Antibody substitutions against a BON domain-containing protein

A tryptophan, the only one in the target sequence, lies in a helix at the site considered here. The target is a BON domain-containing protein from Roseiarcus fermentans, possibly a single domain of it, and the binder is an antibody Fv. All structures and binding effects are computed estimates that experiments would have to confirm.

Target sequence: MTDLGTQVANALHWNLAIPRHRVTAEEKQGLVVLQGVVELDQQKFCAEATARRVPGVVDVRNEIAVRDVNRLVGARREET

Starting design: VH: QVQLQQSGAELVRPGTSVKVSCKASGYTFTSHLIEWIKQRPGQGLEWIGVILPKYGRTNYNEKFRVKATLTADKSSSTAYMQLSSLTSDDSAVYFCARAAGNYWGQGTLVTVSA VL: DIVMTQAAPSVPVTPGESVSISCRSSKSLVYSDGNAHLFWFLQRPGQSPQVLIYRVSSRYSGVPDRFSGSGSGTAFTLRISRVEAEDVGVYYCMQIDGGILTFGSGTRLEIK

This is the structural model for those sequences.
């Protein structure tokens, strides 16, 4: 039997609307904490909705950060 | 006890708008997703979109992104779906449902007739 | 977009016998543990849909053990053993991918 944390992680992994390997989930007693960095606020919401649809999830704390893709690209160029 | 009570049947004319309500009770309204689903007479189920009342955030089936607008009123524990520019293709039963909980509203029949 | 296909629009059955209902996805629904977010719903006449099965094979609370789900990849099956009159209705498979819920076309179970 797959534990709830793994079920949530799998649901996030196969969700094409979420950048792969950019979001993680930790679960304890039905509470899921989402962490990571995405480029669009809609991606942050999509991750939370995905987690909340997994049976057994009681609540979600969404700690995903949203970053401006254009600012990130510019910052990397300046750092090199 | 968890309940989702939907507004009554609507008979409306083409080109107008309609707003269906879904009043929640028996749970913390702001902490659970509300899904909206369309079922045309004698046909299958079609997902319209989802709202998280805590933030008023939504995600839509692209087919319905222009047609449907989902909102929620936290003070009344009520979710709403507005359908715009109605045509006969919009005639259907519309359900609200709490996603992971297997709780469904009773359905609202919308009939679009000239 | 993922398409969920239920090839049989209806399936006749004699009470007491077993029946299988098939669902196929246009894309493989595979997770690391072999389970997918695949659901089976029953909508009895005049009622709202209800969940029977989640995660391919897990029965929802209160669902009799004569309902079982199986499958992987693109092919999934709901089996109903010892069919009873109350099992009449339309069965839908449904999947979640990309934050989008996609229902199958539905299979009506009919008593002969």
């Amino acid at each position: 039997m797959t534990d709830l944390g793994t079920q949530v992680a799998n649901a996030l992994h196969w969700n094409l609307a979420i950048p792969r390997h950019r979001v993680t989930a930790e679960e304890k007693q039905g509470l899921v904490v989402l962490q990571g960095v995405v480029e669009l606020d809609q991606q942050k919401f999509c991750a939370e909705a995905t987690a909340r649809r997994v049976p057994g999830v009681v609540d979600v704390r969404n700690e995903i950060a949203v970053r401006d893709v254009n600012r990130l690209v510019g910052a990397r160029r300046e750092e090199t | 006890q968890v309940q989702l009570q939907q507004s009554g049947a609507e008979l409306v004319r083409p080109g107008t708008s309609v707003k269906v309500s879904c009043k929640a009770s028996g749970y913390t309204f702001t902490s659970h997703l509300i899904e909206w689903i369309k079922q045309r007479p004698g046909q299958g189920l079609e997902w319209i979109g989802v709202i998280l009342p805590k933030y008023g955030r939504t995600n839509y089936n692209e087919k319905f992104r222009v047609k449907a607008t989902l909102t929620a009123d936290k003070s009344s524990s009520t979710a709403y779906m507005q359908l715009s520019s109605l045509t006969s293709d919009d005639s259907a039963v519309y359900f609200c449902a709490r996603a992971a909980g297997n709780y469904w509203g009773q359905g609202t029949l919308v009939t679009v007739s000239a | 977009d993922i398409v969920m296909t239920q090839a049989a629009p209806s399936v006749p059955v004699t009470p007491g016998e077993s029946v299988s209902i098939s669902c196929r996805s246009s894309k493989s629904l595979v997770y690391s543990d072999g389970n997918a977010h695949l659901f089976w719903f029953l909508q009895r006449p005049g009622q709202s849909p209800q969940v029977l099965i989640y995660r391919v094979s897990s029965r929802y609370s209160g669902v009799p053990d004569r309902f079982s789900g199986s499958g992987s990849g693109t092919a999934f099956t709901l089996r109903i053993s010892r069919v009873e009159a109350e099992d009449v209705g339309v069965y839908y498979c449904m999947q979640i991918d990309g934050g989008i819920l996609t229902f199958g076309s539905g299979t009506r179970l009919e008593i002969k």

Residues are numbered sequentially along each chain, without an antibody numbering scheme. Each mutant is made from, and compared with, the best design so far, called the parent. The first parent is the starting design, which cannot be placed on the target with confidence.

1. Light-chain Y54R replaces a framework tyrosine, whose contacts are unknown, with arginine. Binding to the target under Y54R is predicted to be impaired. Exchanging an aromatic ring for a flexible, positive side chain leaves the placement unresolved, so no particular contact can be blamed.

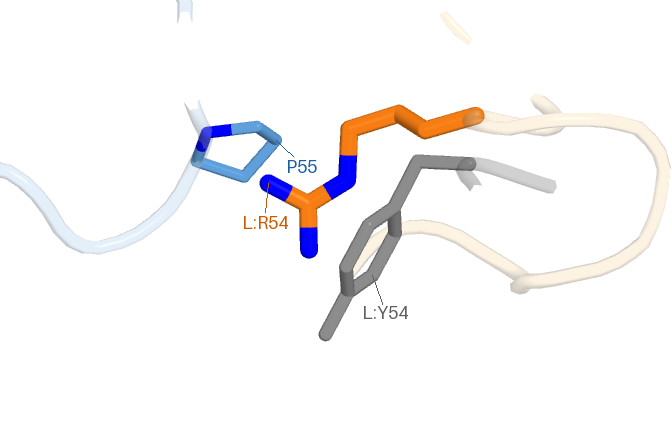
Light-chain Y54R is shown near target P55, with the old side chain in gray, the new one in orange and target residues in blue. In every panel, a dashed line is a polar contact in that particular model; some don't hold up in repeat predictions, and the text doesn't count them.

2. Heavy-chain L33F/A100D puts an aromatic ring in CDR-H1 and a negative charge in CDR-H3, where neither original residue has established partners. The pair is expected to leave the antibody a weaker binder. The complex remains uncertain, and the effects of added bulk and added charge cannot be separated.

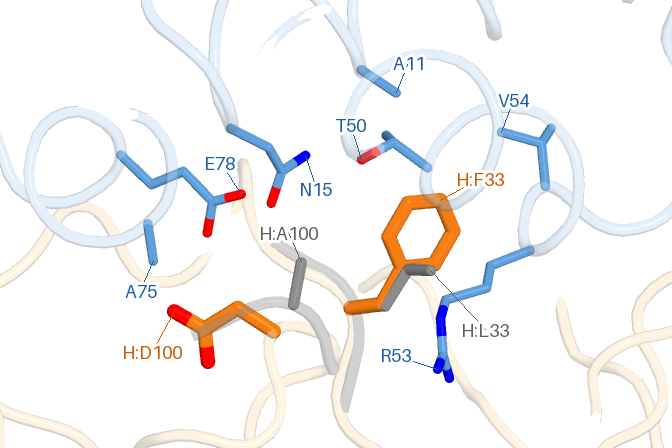
Heavy-chain L33F/A100D is shown with target residues including A11, N15, T50, R53 and V54, with the parent overlaid on the mutant's pose.

3. Heavy-chain T58L exchanges a small polar residue of CDR-H2, again without known contacts, for a larger hydrophobic one. As far as predicted binding goes, T58L is detrimental. No dependable binding arrangement emerges to explain why.

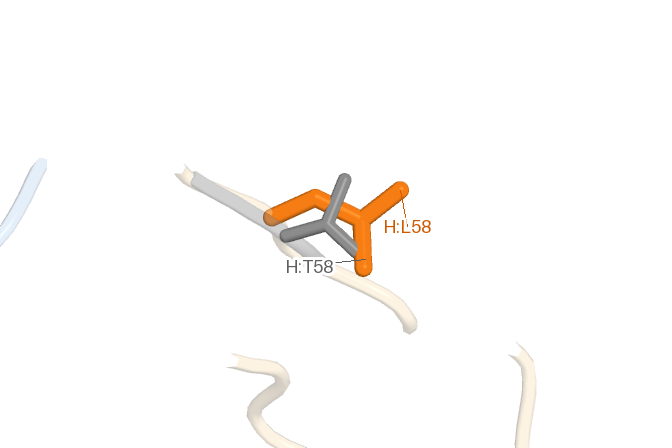
Heavy-chain T58L is shown with the parent overlaid on the mutant's pose and no target residue close enough to draw.

4. Heavy-chain R57G removes the neighboring CDR-H2 side chain, whose partners are likewise unresolved. Modelled binding under R57G is impaired. Glycine gives up a charge and loosens the backbone, either of which might matter, but the mutant's position is too uncertain to tell.

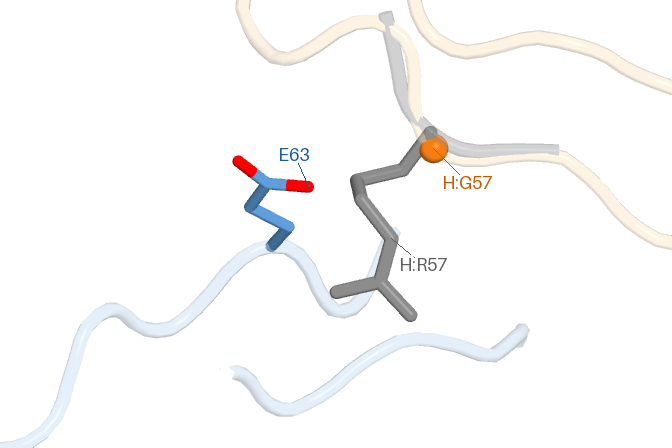
Heavy-chain R57G is shown near target E63, with the parent overlaid on the mutant's pose.

5. Heavy-chain N59G/light-chain G99K removes an amide from CDR-H2 and adds a lysine to CDR-L3, at positions with no assignable contacts. The combination leaves the antibody a weaker binder in the prediction. It too lacks a trustworthy structure, and the starting design remains the parent.

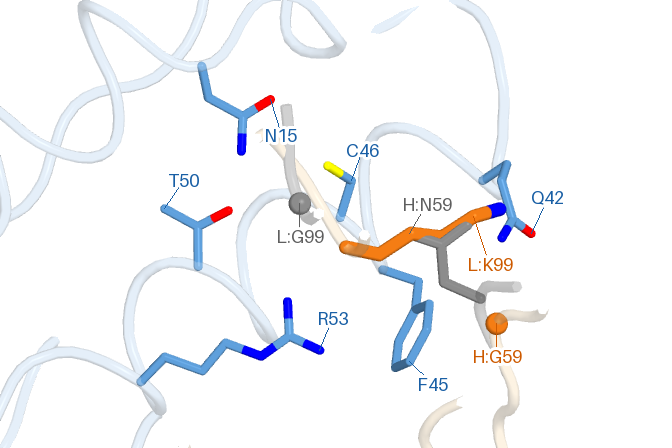
Heavy-chain N59G/light-chain G99K is shown with target N15, Q42, F45, C46, T50 and R53.

6. Light-chain D97N turns a CDR-L3 aspartate with undefined contacts into a neutral amide of similar shape. For computed binding, D97N is beneficial, and the mutant becomes the parent. The antibody now adopts a credible pose, in which light-chain N97 hydrogen-bonds to the backbone of target W14 and L16 and rests against L16. A likely explanation is that asparagine can donate hydrogen bonds to backbone carbonyls, which a charged aspartate cannot.

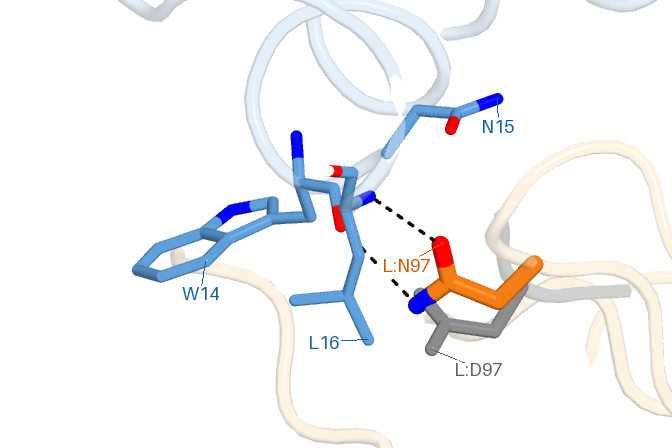
Light-chain D97N is shown beside target W14, N15 and L16.

7. Heavy-chain S31N enlarges a CDR-H1 serine whose backbone hydrogen-bonds to target R52. Binding under S31N is predicted to be impaired. The mutant can no longer be positioned reliably. Since asparagine could in principle make the same backbone bond, the parent's contacts do not explain the loss.

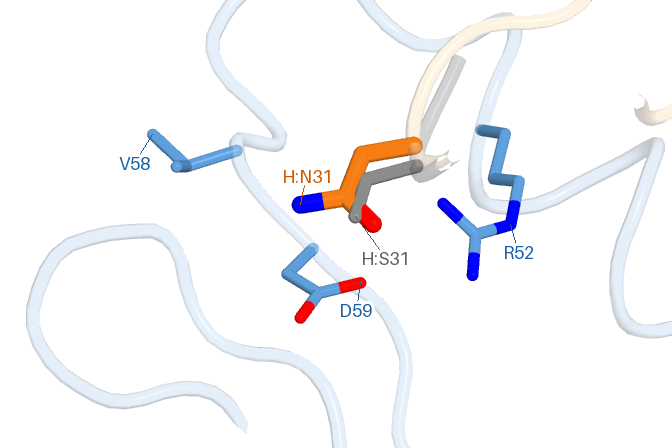
Heavy-chain S31N is shown beside target R52, V58 and D59.

8. Heavy-chain R57V replaces the CDR-H2 arginine, which in this parent hydrogen-bonds to target Q42 and lies against F45. R57V is predicted to leave the antibody a far weaker binder. The pose becomes uncertain. Valine has no polar group for the target glutamine and may be too short to cover the phenylalanine, and a need for length and polarity would also fit the earlier result with glycine.

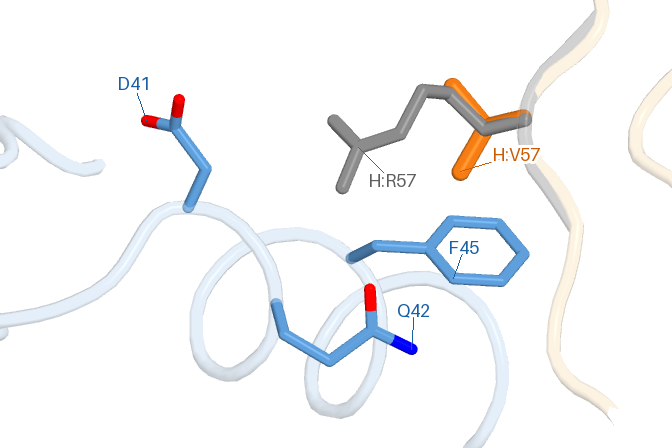
Heavy-chain R57V is shown with target D41, Q42 and F45, with the mutant overlaid on the parent's pose.

9. Light-chain H37Q alters a CDR-L1 histidine that touches target A11 and V54. As far as modelled binding goes, H37Q is beneficial, and it is carried forward. Light-chain Q37 keeps the contact with target A11 but loses that with V54. A flexible amide may be easier to accommodate than a ring, although the contacts themselves do not account for the gain.

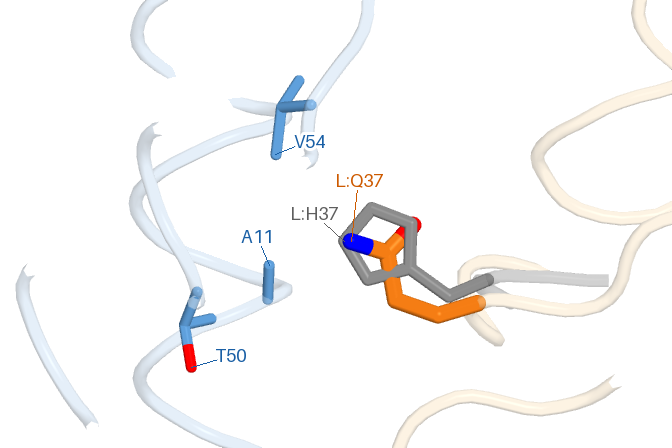
Light-chain H37Q is shown beside target A11, T50 and V54.

10. Light-chain Y31K/Y54R replaces the CDR-L1 tyrosine lying against target W14 and the framework tyrosine lying against target P55. Computed binding under Y31K/Y54R is severely impaired. No reliable pose survives. Tryptophan and proline both pair well with aromatic rings, and flexible charged side chains probably cover them less effectively. Y54R alone was unfavorable in the starting design, but each substitution's share of this larger loss is unknown.

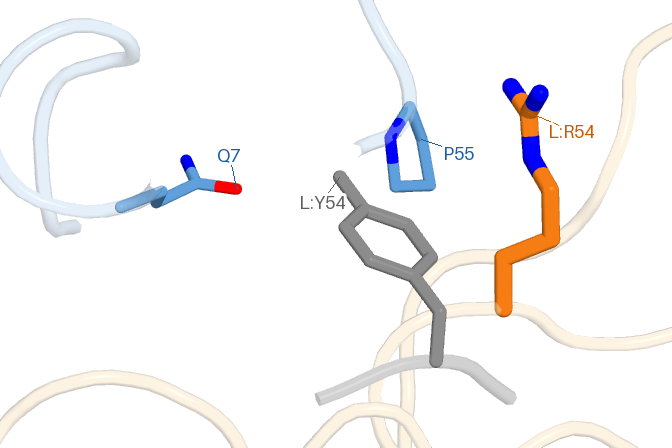
Light-chain Y54R, one of the paired substitutions, is shown with target Q7 and P55.

11. Heavy-chain S31R puts arginine at the CDR-H1 position whose backbone bonds to target R52. S31R is expected to leave the antibody about an equally good binder, and the parent is retained. Heavy-chain R31 preserves the backbone bond and reaches target D59, contacting it and forming a salt bridge. The cost of desolvating and ordering a long side chain may offset that attraction. Its tolerance here also suggests that size alone was not the difficulty with asparagine.

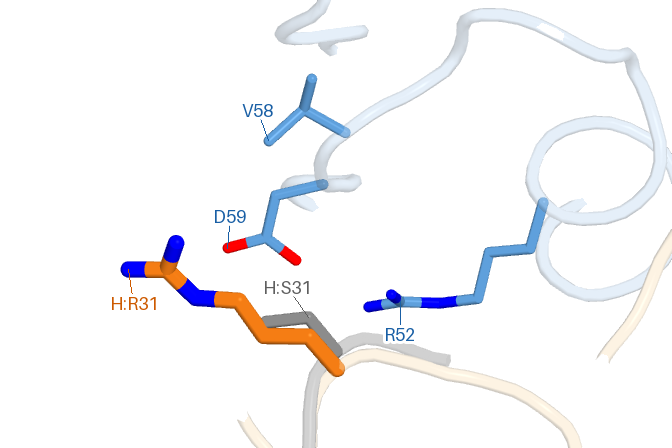
Heavy-chain S31R is shown beside target R52, V58 and D59.

12. Heavy-chain E35R reverses the charge of a CDR-H1 glutamate that forms a salt bridge with target R53. For predicted binding, E35R is strongly detrimental. The antibody loses its well-defined placement. The substitution removes the target arginine's counter-charge and would put a bulkier positive group next to it, so repulsion and crowding are both plausible causes.

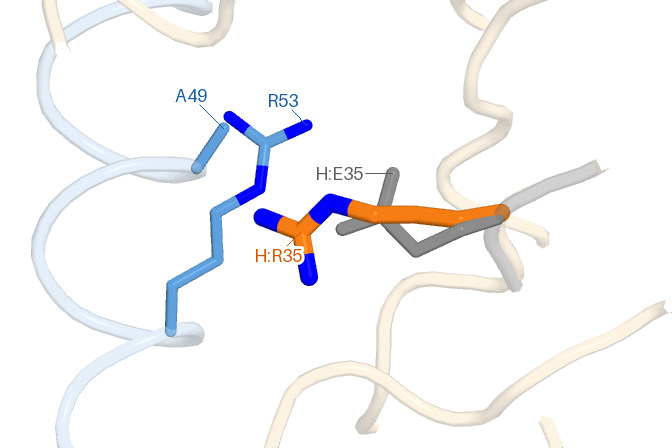
Heavy-chain E35R is shown with target A49 and R53, with the mutant overlaid on the parent's pose.

13. Heavy-chain A100P/light-chain G99F changes a CDR-H3 alanine that contacts target R53 and a CDR-L3 glycine that only grazes target N15, C46 and R53. Binding under the pair is predicted to be improved, and both substitutions enter the parent. Heavy-chain P100 still meets target R53. Light-chain F99 settles against target Q42, F45, C46 and A49, while its backbone hydrogen-bonds to R53. Elsewhere, heavy-chain N59 loses its hydrogen bond to target Q42 and its contact with F45, and light-chain Q37 parts from target A11. The phenylalanine may bury a largely nonpolar helical surface and the proline may stiffen its loop, but neither is tested alone.

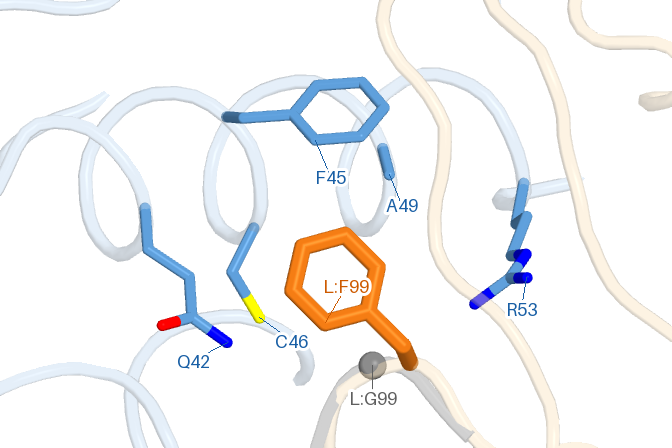
Light-chain G99F, one of the paired substitutions, is shown with target Q42, F45, C46, A49 and R53.

14. Heavy-chain R57G/light-chain V30Q removes the CDR-H2 arginine, now salt-bridged to target D41 and resting on F45, and replaces a CDR-L1 valine that brushes target W14. The combination leaves the antibody a weaker binder in the model. Heavy-chain G57 has only marginal contact with target F45, whereas light-chain Q30 lies more fully against target W14 and the backbone of heavy-chain T58 gains a hydrogen bond to target Q42. These additions apparently fail to compensate. Loss of the arginine would fit the earlier mutants at that position, although V30Q may also contribute.

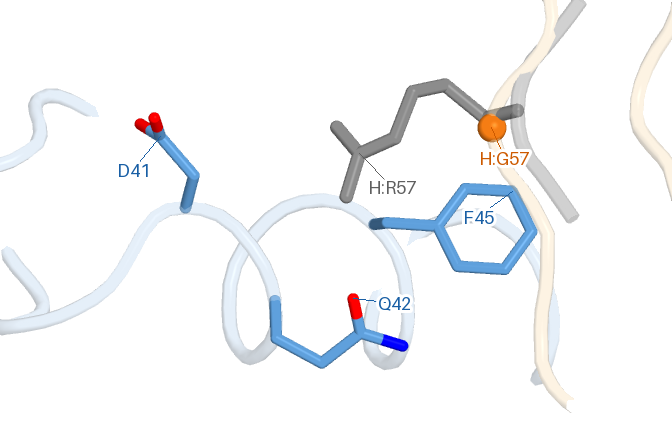
Heavy-chain R57G, one of the paired substitutions, is shown with target D41, Q42 and F45.

15. Light-chain I96L replaces a CDR-L3 isoleucine that sits against target R53 with its isomer. As far as computed binding goes, I96L is detrimental. Light-chain L96 touches the same arginine, so the contacts offer no explanation. Moving the branch point may subtly alter the fit or the shape of the loop.

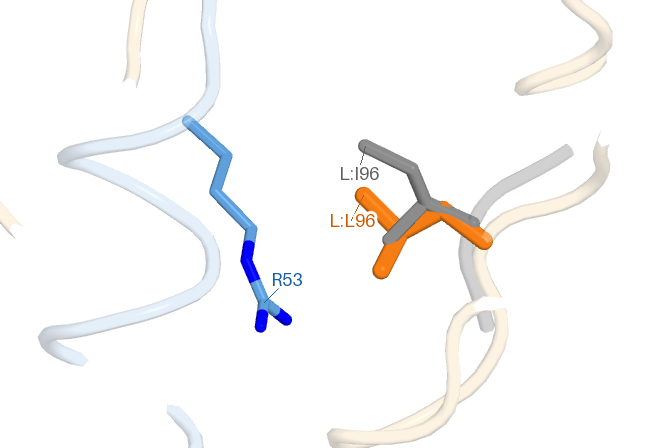
Light-chain I96L is shown beside target R53.

16. Heavy-chain G101Y adds an aromatic side chain at a CDR-H3 position that has no consistent contact with the target. Modelled binding under G101Y is improved, and this mutant becomes the parent. Heavy-chain Y101 hydrogen-bonds to target R53. Tyrosine probably helps by reaching a polar partner that glycine cannot, and it may also restrain the loop.

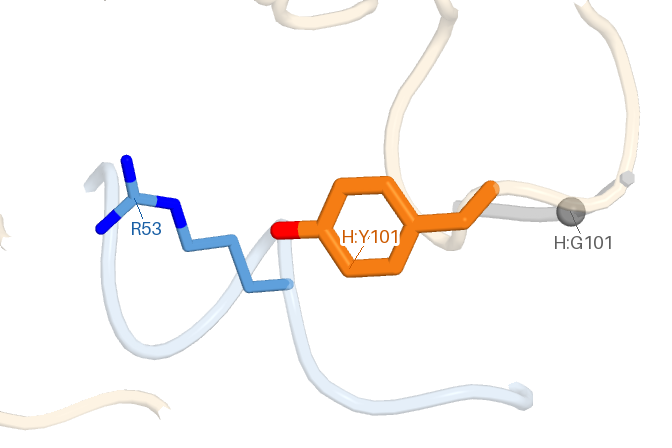
Heavy-chain G101Y is shown beside target R53, with the parent overlaid on the mutant's pose.

17. Heavy-chain H32R replaces a CDR-H1 histidine that lightly touches target R52 and V58. H32R is predicted to leave the antibody about as good a binder as before, and it is not adopted. Heavy-chain R32 hydrogen-bonds to the backbone of target V57. That bond may do little more than replace one the backbone would otherwise make with water.

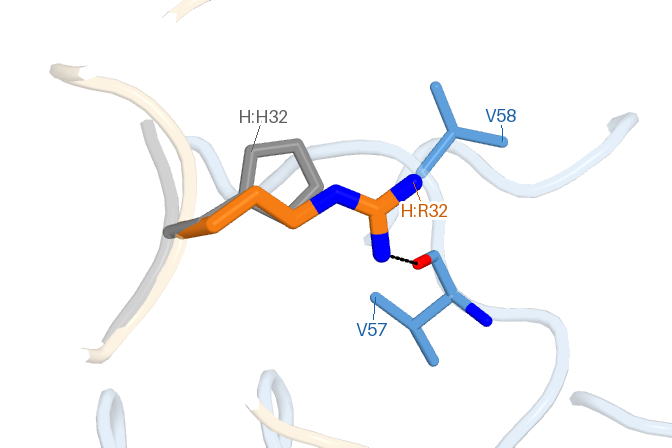
Heavy-chain H32R is shown beside target V57 and V58.

18. Heavy-chain S31R/light-chain I100N revisits the CDR-H1 serine whose backbone bonds to target R52 and replaces a CDR-L3 isoleucine in slight contact with target R53. For predicted binding, the pair is beneficial, and both substitutions are kept. Heavy-chain R31 again retains the backbone bond and lies against target D59 in a salt bridge, while light-chain N100 makes no persistent target contact. Because S31R alone was neutral in an earlier parent, the gain could come from a more polar residue at a little-used position, from the salt bridge in its new context, or from both.

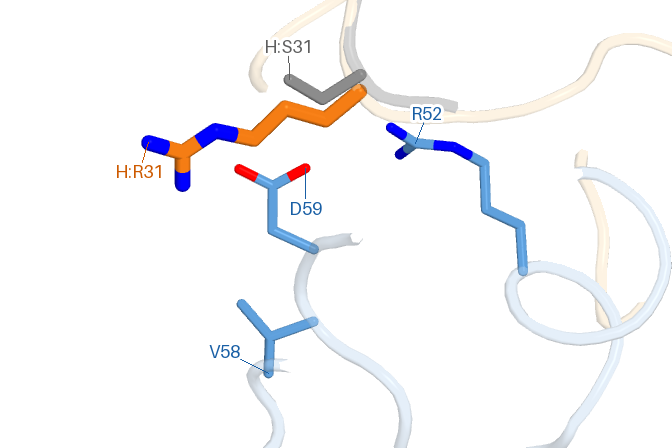
Heavy-chain S31R, one of the paired substitutions, is shown with target R52, V58 and D59.

The best design overall is this last mutant, which carries heavy-chain S31R/A100P/G101Y and light-chain H37Q/D97N/G99F/I100N. It is predicted to bind far better than the starting design, and its interface is modelled with confidence.

Final design: VH: QVQLQQSGAELVRPGTSVKVSCKASGYTFTRHLIEWIKQRPGQGLEWIGVILPKYGRTNYNEKFRVKATLTADKSSSTAYMQLSSLTSDDSAVYFCARAPYNYWGQGTLVTVSA VL: DIVMTQAAPSVPVTPGESVSISCRSSKSLVYSDGNAQLFWFLQRPGQSPQVLIYRVSSRYSGVPDRFSGSGSGTAFTLRISRVEAEDVGVYYCMQINGFNLTFGSGTRLEIK

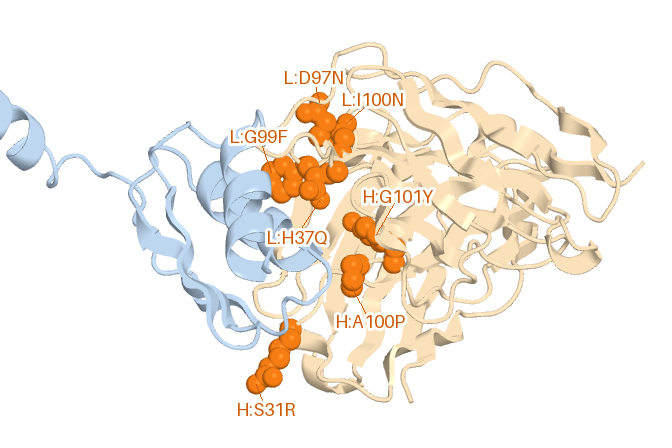
The final complex is shown with the target in pale blue, the binder in pale orange and the side chains that differ from the starting design as orange spheres.

The predictions favor a binder that surrounds target R53 with complementary groups. Heavy-chain E35 supplies the negative charge, heavy-chain Y101 and the backbone of light-chain F99 supply hydrogen bonds, and heavy-chain L33 and A99 and light-chain I96 provide nonpolar contact. Along the same helix, the models favor hydrophobic cover for target F45, C46 and A49, given chiefly by light-chain F99 with help from heavy-chain L33 and L52. Heavy-chain position 57 is best served, among the residues tried, by arginine, which spans target D41, Q42 and F45.

Around this center, the favored design keeps light-chain Y31 against target W14, and light-chain Y54 and heavy-chain P100 against target P55. Neutral amides are preferred at light-chain positions 37 and 97, although neither retains a clear target contact in the final model. Heavy-chain R31 pairs with target D59, but an added polar contact at this edge does not by itself guarantee stronger predicted binding.

The predictions argue most strongly against reversing the charge of heavy-chain E35, shortening heavy-chain R57, or replacing light-chain Y31 and Y54 together with basic residues. They also disfavor asparagine at heavy-chain position 31 and even the conservative change to leucine at light-chain position 96.